Interviewer: What is the target, and where does the binder sit on it?

Designer: It is the phosphocarrier protein HPr. The binder, an antibody Fv, is modelled against a mostly helical face and its neighbouring loops. All structures and binding effects here are inferred by computation, not measured.

Interviewer: The target sequence is: MYSVEVMLQNESGLHARPASQFVFISSKYKSTITVVKDGKEYNGKSILGILSMGAIKGVKLIIKAEGEDEKEAVEALVSIINSNFGE

The starting Fv is: VH: QVQLVQSGAEVKKPGSSVKVSCKASGGSFEDSVISWVRQAPGQGLEYLGEVLVDASYKNYNKKFKGRVTITADKSTSTAYMELSSLRSEDTAVYYCARTDFGLDEIEGAFEYWGQGTMVTVSS VL: DVVMTQSPLSLPVTLGQPASISCRSSQSLLDGDGNNRLNWFQQRPGQSPRRLIYKASNRDSGVPDRFSGSGSGTDFTLKISRVEAEDVGVYYCMQFFNKHYTFGQGTKLEIK

A model of the two together, with the target as the first chain:
């Protein structure tokens, strides 16, 4: 298990296009990926799950992964979040 | 309907570079991934890499040791693949392929394919 | 890299008969979510490839139901229940478990 806490800084939050980018990147990895918002867990590889979070700018998330590529997965997802999804 | 139209055939000398274009129409180009795959004459398929069009994310096949550069231009809905330091072994048909994101979970790659671009490398 | 091995490489079939193509990977393609990261493609003569099956067993939209995929882990099968003339071409499996996607060698299906 590997996890990192991050905060959304982009104007769109984890919505629409950023959600699609997040899910695409998550789907590249073998690990189970979970996004935690307000203590609730969401499947990081589910577009409908990610959209349902309602995660807007300023929200803190925990990005968790479990599997052989767990660290690489979390680092890739944290990287796109910290780059504000190219916004 | 999504279409991918590639640039025309190229004949190149060893050591030079080639840049193949892939112009997309239909759907939302910004919500897509453009991947590149090649096929040498009479041979199978080989993945080169891909770009997530509206993001910094790219993935390359390590076999090519940085000879491949993949880019996208949202303003023209066009992706590019550049292969440098060409060798005769690079003679192949080069395909672009597209994966669109939707409401469904993203489960695989290469939903749509371009017509292919023949690149011939000869001395 | 994950090596994908197909058999047979050449598959002559009588019209209306079943066909079966095997694909084996050098490592398990089953991810942490229980998905097999394996797709099947068809390439008709002179055409670009077309995706038939994703995640081992899910048929793409517009693909006839005579095509089916099965298998898990390292061993996968594409079946055509009743071969038609339009099925002539080369069939490829592809793994997307490793980020550097790899294809099998291809199986050439011909009508005899």
């Amino acid at each position: 298990m590997y996890s990192v806490e991050v905060m959304l800084q982009n104007e769109s939050g984890l919505h629409a296009r950023p959600a699609s980018q997040f899910v695409f990147i998550s789907s590249k990895y073998k690990s189970t990926i979970t996004v935690v918002k307000d203590g609730k867990e969401y499947n990081g590889k589910s577009i409908l799950g990610i959209l349902s979070m309602g995660a807007i700018k300023g929200v803190k998330l925990i990005i968790k992964a479990e599997g052989e590529d767990e660290k690489e997965a979390v680092e890739a997802l944290v990287s796109i979040i910290n780059s504000n999804f190219g916004e | 309907q999504v279409q991918l139209v590639q640039s025309g055939a190229e004949v190149k000398k060893p050591g030079s570079s080639v840049k193949v274009s892939c112009k997309a129409s239909g759907g939302s180009f910004e919500d897509s991934v453009i991947s590149w795959v090649r096929q040498a004459p009479g041979q199978g398929l080989e993945y080169l890499g891909e770009v997530l069009v509206d993001a910094s994310y790219k993935n390359y096949n390590k076999k090519f040791k940085g000879r491949v550069t993949i880019t996208a231009d949202k303003s023209t809905s066009t992706a590019y693949m550049e292969l440098s330091s060409l060798r005769s072994e690079d003679t192949a048909v080069y395909y672009c392929a597209r994966t669109d994101f939707g409401l469904d979970e993203i489960e695989g790659a290469f939903e749509y394919w371009g017509q292919g671009t023949m690149v011939t490398v000869s001395s | 890299d994950v090596v994908m091995t197909q058999s047979p490489l050449s598959l002559p079939v009588t019209l209306g008969q079943p066909a079966s193509i095997s694909c084996r990977s050098s490592q398990s393609l089953l991810d942490g979510d229980g998905n097999n990261r394996l797709n099947w493609f068809q390439q008709r003569p002179g055409q670009s490839p077309r995706r038939l099956i994703y995640k081992a067993s899910n048929r793409d939209s517009g693909v006839p139901d005579r095509f089916s995929g099965s298998g898990s882990g390292t061993d996968f099968t594409l079946k055509i229940s009743r071969v038609e003339a339009e099925d002539v071409g080369v069939y490829y499996c592809m793994q997307f478990f490793n980020k550097h996607y790899t294809f099998g060698q291809g199986t050439k299906l011909e009508i005899k």

Designer: Binder residues carry H: for the heavy chain or L: for the light, and target residues have no prefix. Numbering runs sequentially along each chain.

Interviewer: How is binding affected by L:Gly32Asp?

Designer: Positively, the prediction says. In CDR-L1, the glycine only grazes Lys30 and Thr32, whereas aspartate hydrogen-bonds to Asn43, plausibly giving the loop a polar anchor. The binder shifts: H:Ala55 meets Ile80 and L:Asp33 settles against Ser46, though H:Leu52 leaves Phe24 and H:Asp54 loses contacts at Arg17 and Gln21. This becomes the working design, the baseline for the next step.

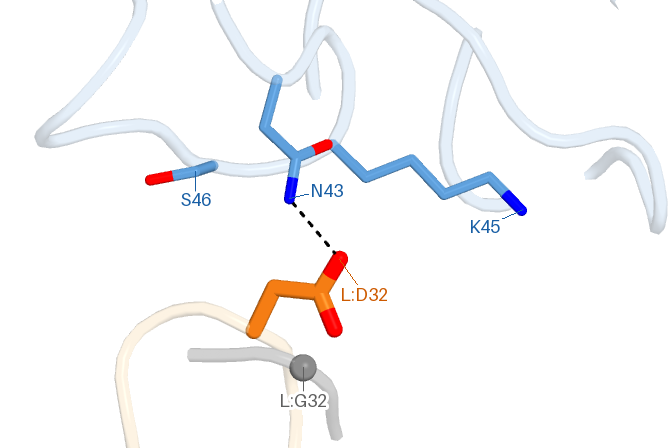
L:Gly32Asp beside Asn43, Lys45 and Ser46, with the old residue gray, the new one orange and target residues blue. The close-ups each come from a single predicted structure, whose polar contacts are dashed; the text follows the consensus of the predictions, so the two can differ.

Interviewer: Would L:Asp33Glu/L:Arg37Ala bind any differently from the working design?

Designer: Yes, more weakly, as modelled. L:Asp33 hydrogen-bonds to Ser46 and the Ile47 backbone; the longer glutamate goes to Asn43 and Lys45 instead. Alanine loses the arginine's faint contact with Val23 and Ser27, and the binder moves. Keeping the acid's charge may not make up for changing its reach, but either mutation could be responsible.

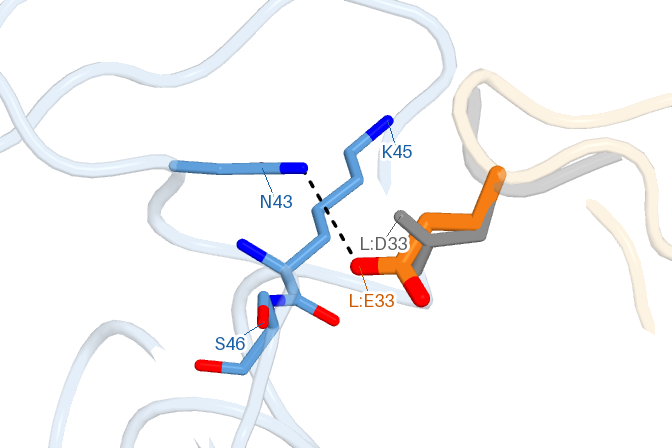
L:Asp33Glu with Asn43, Lys45 and Ser46.

Interviewer: I'm thinking about H:Gly102Tyr/L:Asp33Tyr. Worth it?

Designer: Probably not; binding is predicted to fall. In CDR-H3, H:Tyr102 merely brushes Ser20, as the glycine does. L:Tyr33 bonds to Asn43 and the backbones of Lys45 and Ser46, but gives up Ile47. Heavy-chain packing on Arg17, Ile25 and Ile80 also suffers, so the added bulk may disturb the wider fit.

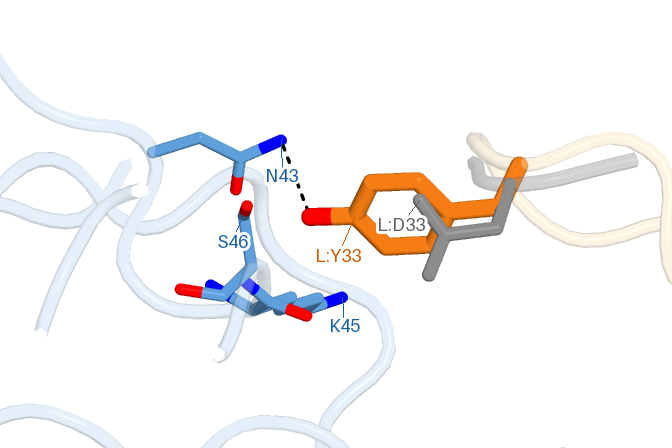
L:Asp33Tyr with Asn43, Lys45 and Ser46.

Interviewer: What does H:Glu50Gln/L:Asp33Gly do to binding?

Designer: It is predicted to weaken it. Neutral glutamine loses the CDR-H2 salt bridge to Lys28, and glycine has no side chain to hold Ser46 and Ile47. Both losses could matter, and new packing on Phe24 and Gln21 apparently fails to compensate.

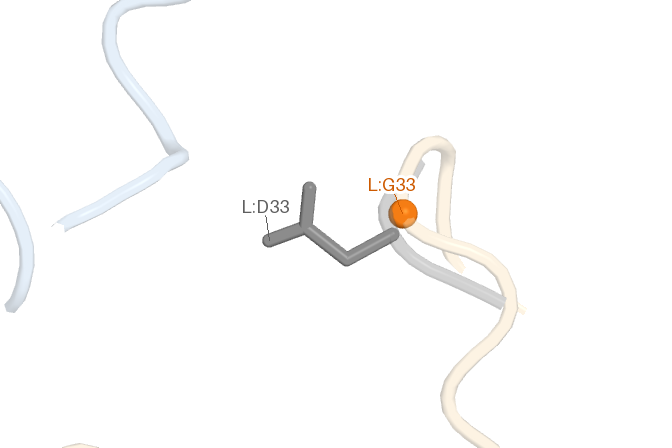
L:Asp33Gly, with no target residue near enough to draw.

Interviewer: Would L:Arg37Tyr/L:Lys99His change how well it binds?

Designer: Yes, weaker binding is expected. Tyrosine lies against Ser27, which arginine only skims, and histidine in CDR-L3 keeps the Lys28 contact while adding Tyr29. But the binder repositions and loses packing at Arg17, Ile80 and Ser46, which may outweigh the local gains.

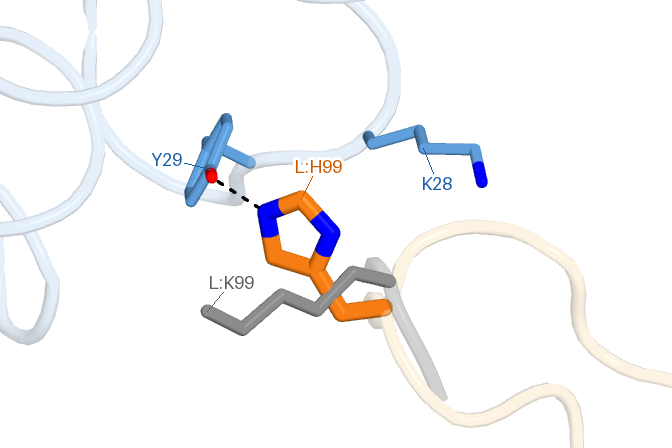
L:Lys99His with Lys28 and Tyr29.

Interviewer: Is H:Tyr57Phe/L:Asp32Ser worth making?

Designer: Probably not, as computed binding drops. Phenylalanine still rests on Ile25 and Lys28, but has no hydroxyl to bond with Tyr29. The shorter serine loses the bond to Asn43. Each mutation removes a hydrogen bond, and a new salt bridge from L:Asp31 to Lys45 does not rescue the pair.

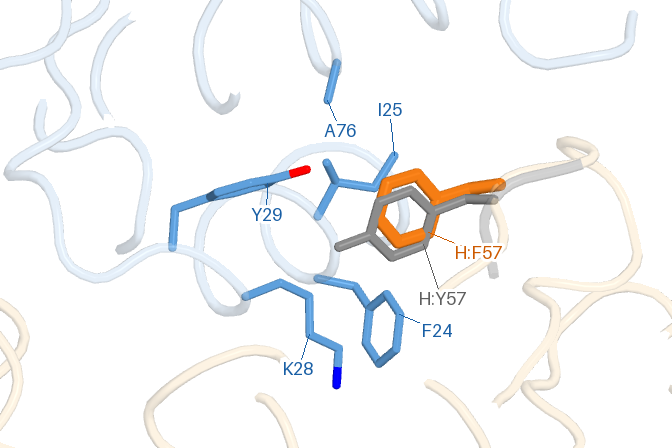
H:Tyr57Phe with Phe24, Ile25, Lys28 and Tyr29.

Interviewer: How does binding respond to H:Gly102Ile/L:Asp33Tyr?

Designer: Negatively, by prediction. Isoleucine finds no lasting contact where glycine lies near Ala16, Arg17 and Ser20. Tyrosine again reaches the Lys45 and Ser46 backbones at the expense of Ile47. Both steps that enlarge H:Gly102 also replace L:Asp33, so they cannot tell us whether the glycine itself is needed.

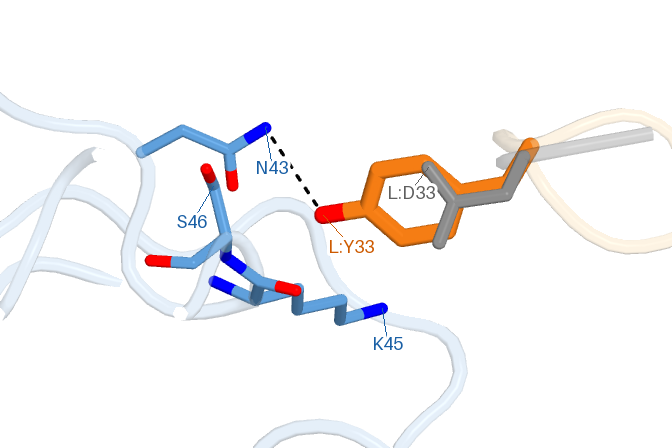
L:Asp33Tyr near Asn43, Lys45 and Ser46.

Interviewer: Would L:Arg37Tyr alone make any difference?

Designer: Yes, it lowers predicted binding. Arginine's slight contact with Val23 and Ser27 disappears, and tyrosine makes no stable contact of its own. So small a change does not explain the result. Arginine might support the shape of its acidic loop, but that is conjecture.

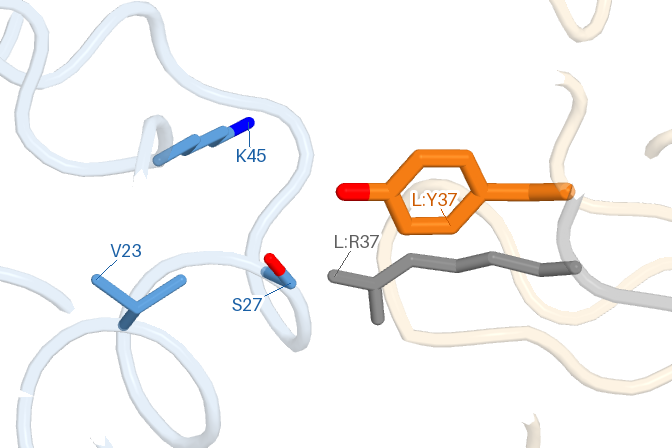
L:Arg37Tyr with Val23, Ser27 and Lys45.

Interviewer: What about H:Tyr57Thr? Is it worthwhile?

Designer: Probably not; a loss of binding is predicted. Tyrosine lies across Ile25 and Lys28 and hydrogen-bonds to Tyr29, and threonine keeps none of that. It also has a hydroxyl, but seemingly lacks the reach and broad surface that the ring brings to this patch.

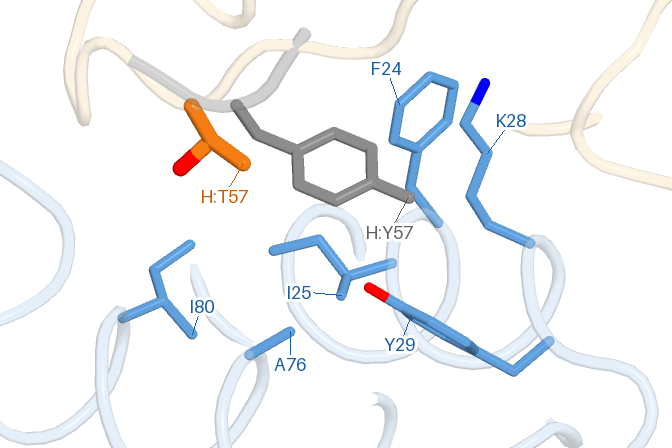
H:Tyr57Thr with Ile25, Lys28, Tyr29 and Ile80.

Interviewer: How is binding affected by H:Glu107Tyr/L:Arg37Tyr?

Designer: Negatively, as computed. Neither H:Glu107 nor its replacement engages the target. L:Tyr37 now presses on Ser27 and bonds to its backbone, but the binder shifts, and L:Asp33 and L:Lys99 lose their packing on Ser46 and Lys28. Since L:Arg37Tyr is unfavorable alone, it could account for the decline.

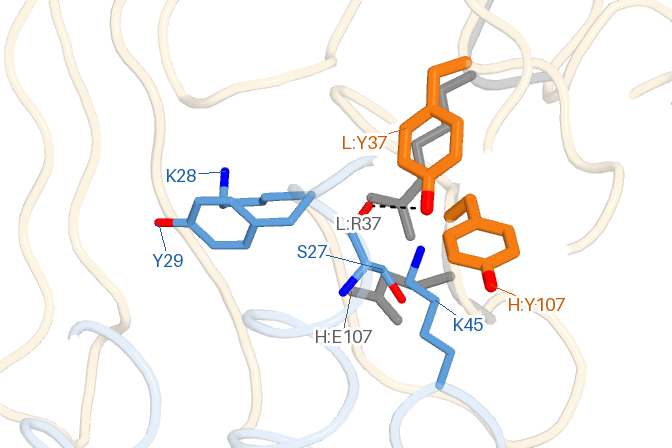
L:Arg37Tyr/H:Glu107Tyr with Ser27, Lys28, Tyr29 and Lys45.

Interviewer: Would H:Asp54Ser/H:Ile106Leu bind differently from the working design?

Designer: Yes, more strongly, according to the prediction. H:Asp54 rests against Gly86, whereas serine hydrogen-bonds to Arg17 and Gln21. A small neutral hydroxyl may suit a spot near the target's acidic C-terminus. Leucine just reaches Ser20 and Val23, where isoleucine has no firm contact. H:Leu52 also regains Phe24, and L:Asp32 meets Lys45. Serine looks the likelier contributor, but the effects are not separated. Both mutations join the working design.

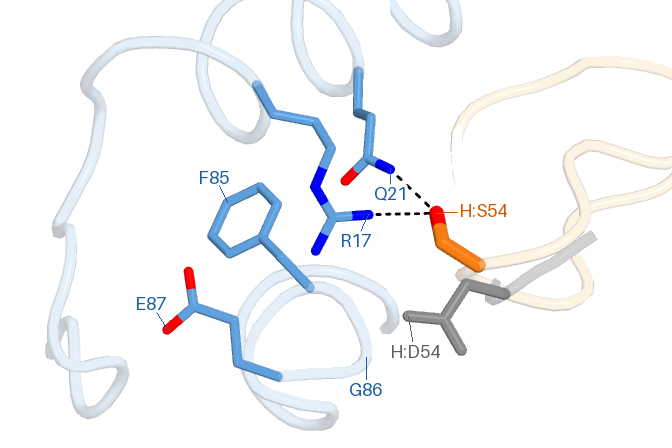
H:Asp54Ser with Arg17, Gln21, Gly86 and Glu87.

Interviewer: I'm considering H:Ala55Tyr. Worth it?

Designer: Not for binding; essentially no change is expected. Alanine already sits on Ile80. Tyrosine keeps that, spreads onto Ser79 and Ser83, and hydrogen-bonds to Ser79. Those polar contacts may only repay the cost of displacing water. The working design keeps alanine.

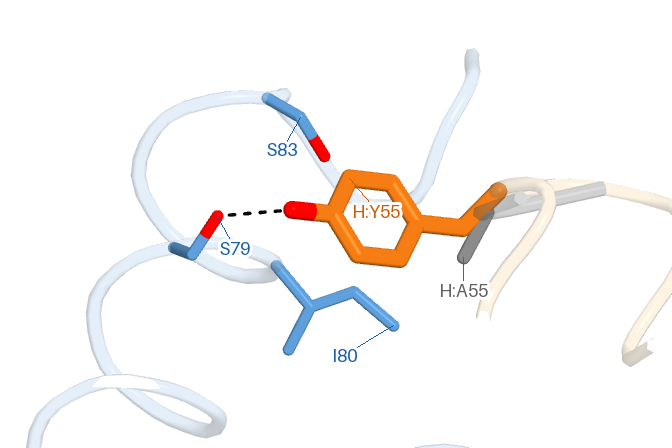
H:Ala55Tyr with Ser79, Ile80 and Ser83.

Interviewer: How does H:Asn59Trp/H:Phe101Trp affect binding?

Designer: Negatively, in the model. H:Trp59 reaches Lys28, which asparagine does not. But H:Trp101 trades phenylalanine's packing on Ser20 and Phe24 for Arg17 and Gln21, and L:Asp32 leaves Lys45. Losing the aromatic pairing with Phe24 is a plausible cause, though either tryptophan might fit poorly.

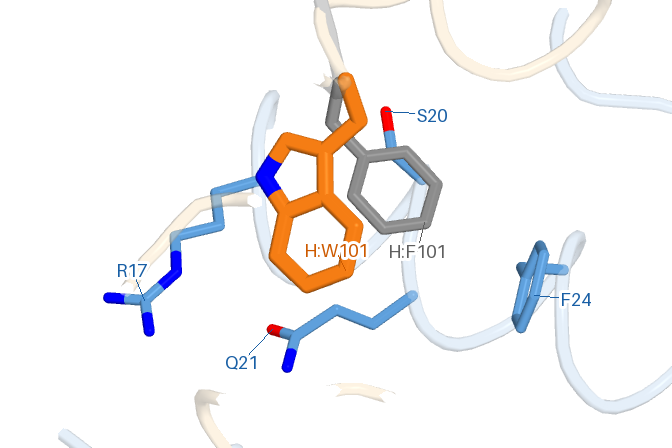
H:Phe101Trp with Arg17, Ser20, Gln21 and Phe24.

Interviewer: Would binding be any different with L:Asp33Gln/L:Arg37Ser?

Designer: Yes, it is predicted to be far weaker. Glutamine loses the bonds to Ser46 and Ile47, and serine loses even the marginal contact with Ser27. Neighbouring L:Asp32 also lets go of Asn43 and Lys45. The size of the drop may reflect CDR-L1 losing both its anchors together.

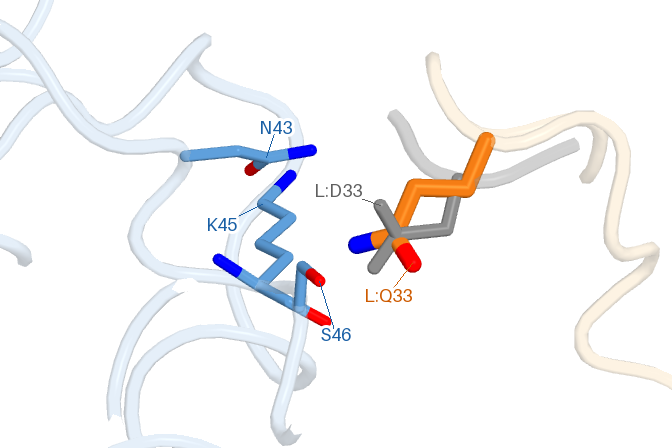
L:Asp33Gln with Asn43, Lys45 and Ser46.

Interviewer: Is there a case for L:Arg37Leu/L:Lys99Glu?

Designer: Probably not; predicted binding falls sharply. Glutamate might seem a natural partner for Lys28, but it only packs there, as lysine does, with no salt bridge. Leucine, like arginine, hardly meets the target. The binder moves, breaking the bonds from H:Tyr57 to Tyr29 and from L:Asp32 to Asn43, so the damage may be largely indirect.

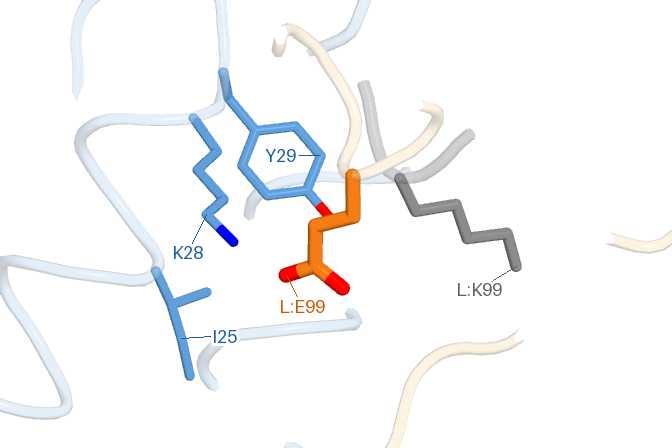
L:Lys99Glu with Ile25, Lys28 and Tyr29.

Interviewer: What happens to binding with H:Leu103Asp/L:Asn98Gly?

Designer: It is predicted to improve. L:Asn98 only grazes Ser27 and Lys28, while glycine makes a backbone hydrogen bond to Lys28, and adjacent L:Lys99 gains Tyr29. Glycine's flexibility may let CDR-L3 settle closer. H:Leu103 scarcely touches Ser20 and aspartate has no regular partner, so it may simply face water. Neither mutation can be credited alone, and both enter the working design.

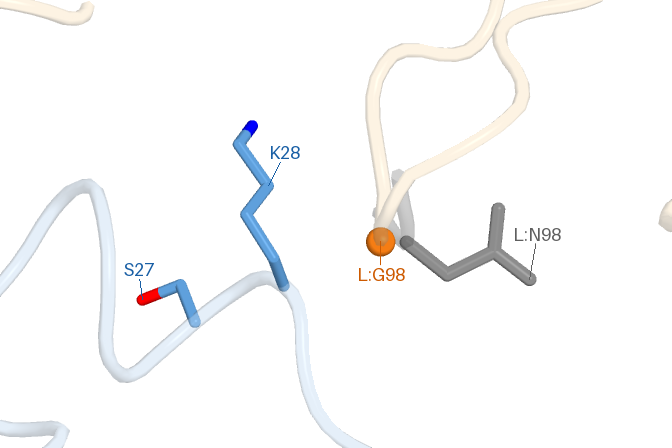
L:Asn98Gly with Ser27 and Lys28.

Interviewer: Would L:Asp33Asn leave it binding any differently?

Designer: Yes, more weakly, by prediction. Asparagine is nearly the same size, yet it exchanges the bonds to Ser46 and Ile47 for one to the Lys45 backbone. This suggests that the site prefers a short carboxylate, which can accept hydrogen bonds from both a hydroxyl and a backbone amide. Aspartate stays.

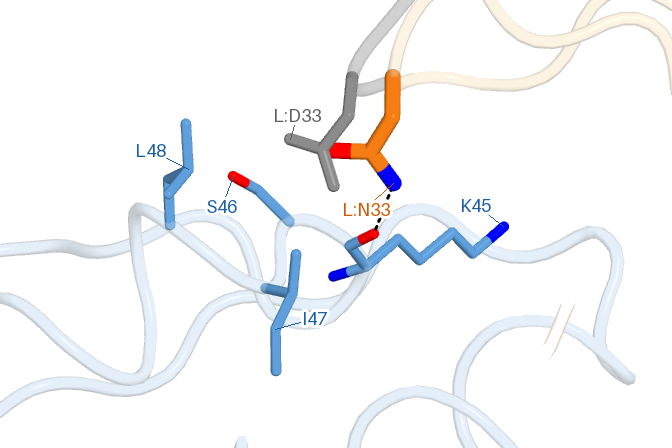
L:Asp33Asn with Lys45, Ser46, Ile47 and Leu48.

Interviewer: Which design comes out best overall?

Designer: The one carrying H:Asp54Ser/H:Leu103Asp/H:Ile106Leu/L:Gly32Asp/L:Asn98Gly. It is predicted to bind far better than the start, with a confidently modelled interface. Its sequence is: VH: QVQLVQSGAEVKKPGSSVKVSCKASGGSFEDSVISWVRQAPGQGLEYLGEVLVSASYKNYNKKFKGRVTITADKSTSTAYMELSSLRSEDTAVYYCARTDFGDDELEGAFEYWGQGTMVTVSS VL: DVVMTQSPLSLPVTLGQPASISCRSSQSLLDDDGNNRLNWFQQRPGQSPRRLIYKASNRDSGVPDRFSGSGSGTDFTLKISRVEAEDVGVYYCMQFFGKHYTFGQGTKLEIK

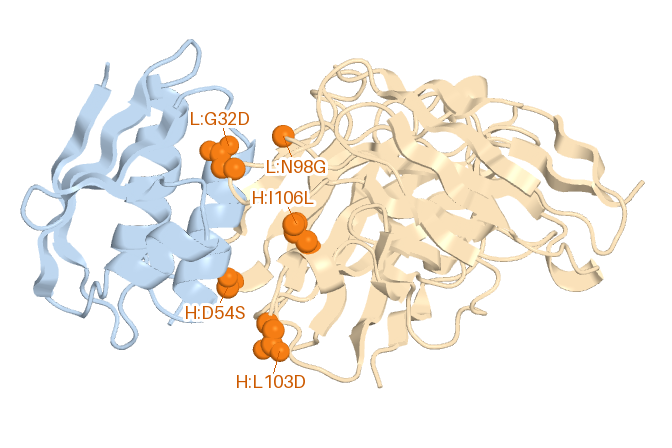
The final complex, with the target pale blue, the binder pale orange and side chains that differ from the start as orange spheres.

Interviewer: So what does this target want from a binder?

Designer: The predictions favor a hydrophobic centre with short polar groups around it. H:Val33, H:Leu52 and H:Phe101 gather on Phe24, while H:Tyr57 brings a ring to Ile25 and a hydroxyl to Tyr29. H:Ala55 is enough for Ile80. On one side, H:Asp31 forms a salt bridge with Arg17, and small H:Ser54 bonds to Arg17 and Gln21. In the light chain, L:Asp32 and L:Asp33 hold the stretch from Asn43 to Ile47, while the L:Gly98 backbone, L:Lys99 and L:Tyr101 engage Lys28.

They argue against replacing L:Asp33, even conservatively, shortening H:Tyr57, or exchanging L:Arg37 merely because it makes little contact. Nor do they reward extra bulk: larger aromatics often add contacts here without improving predicted binding.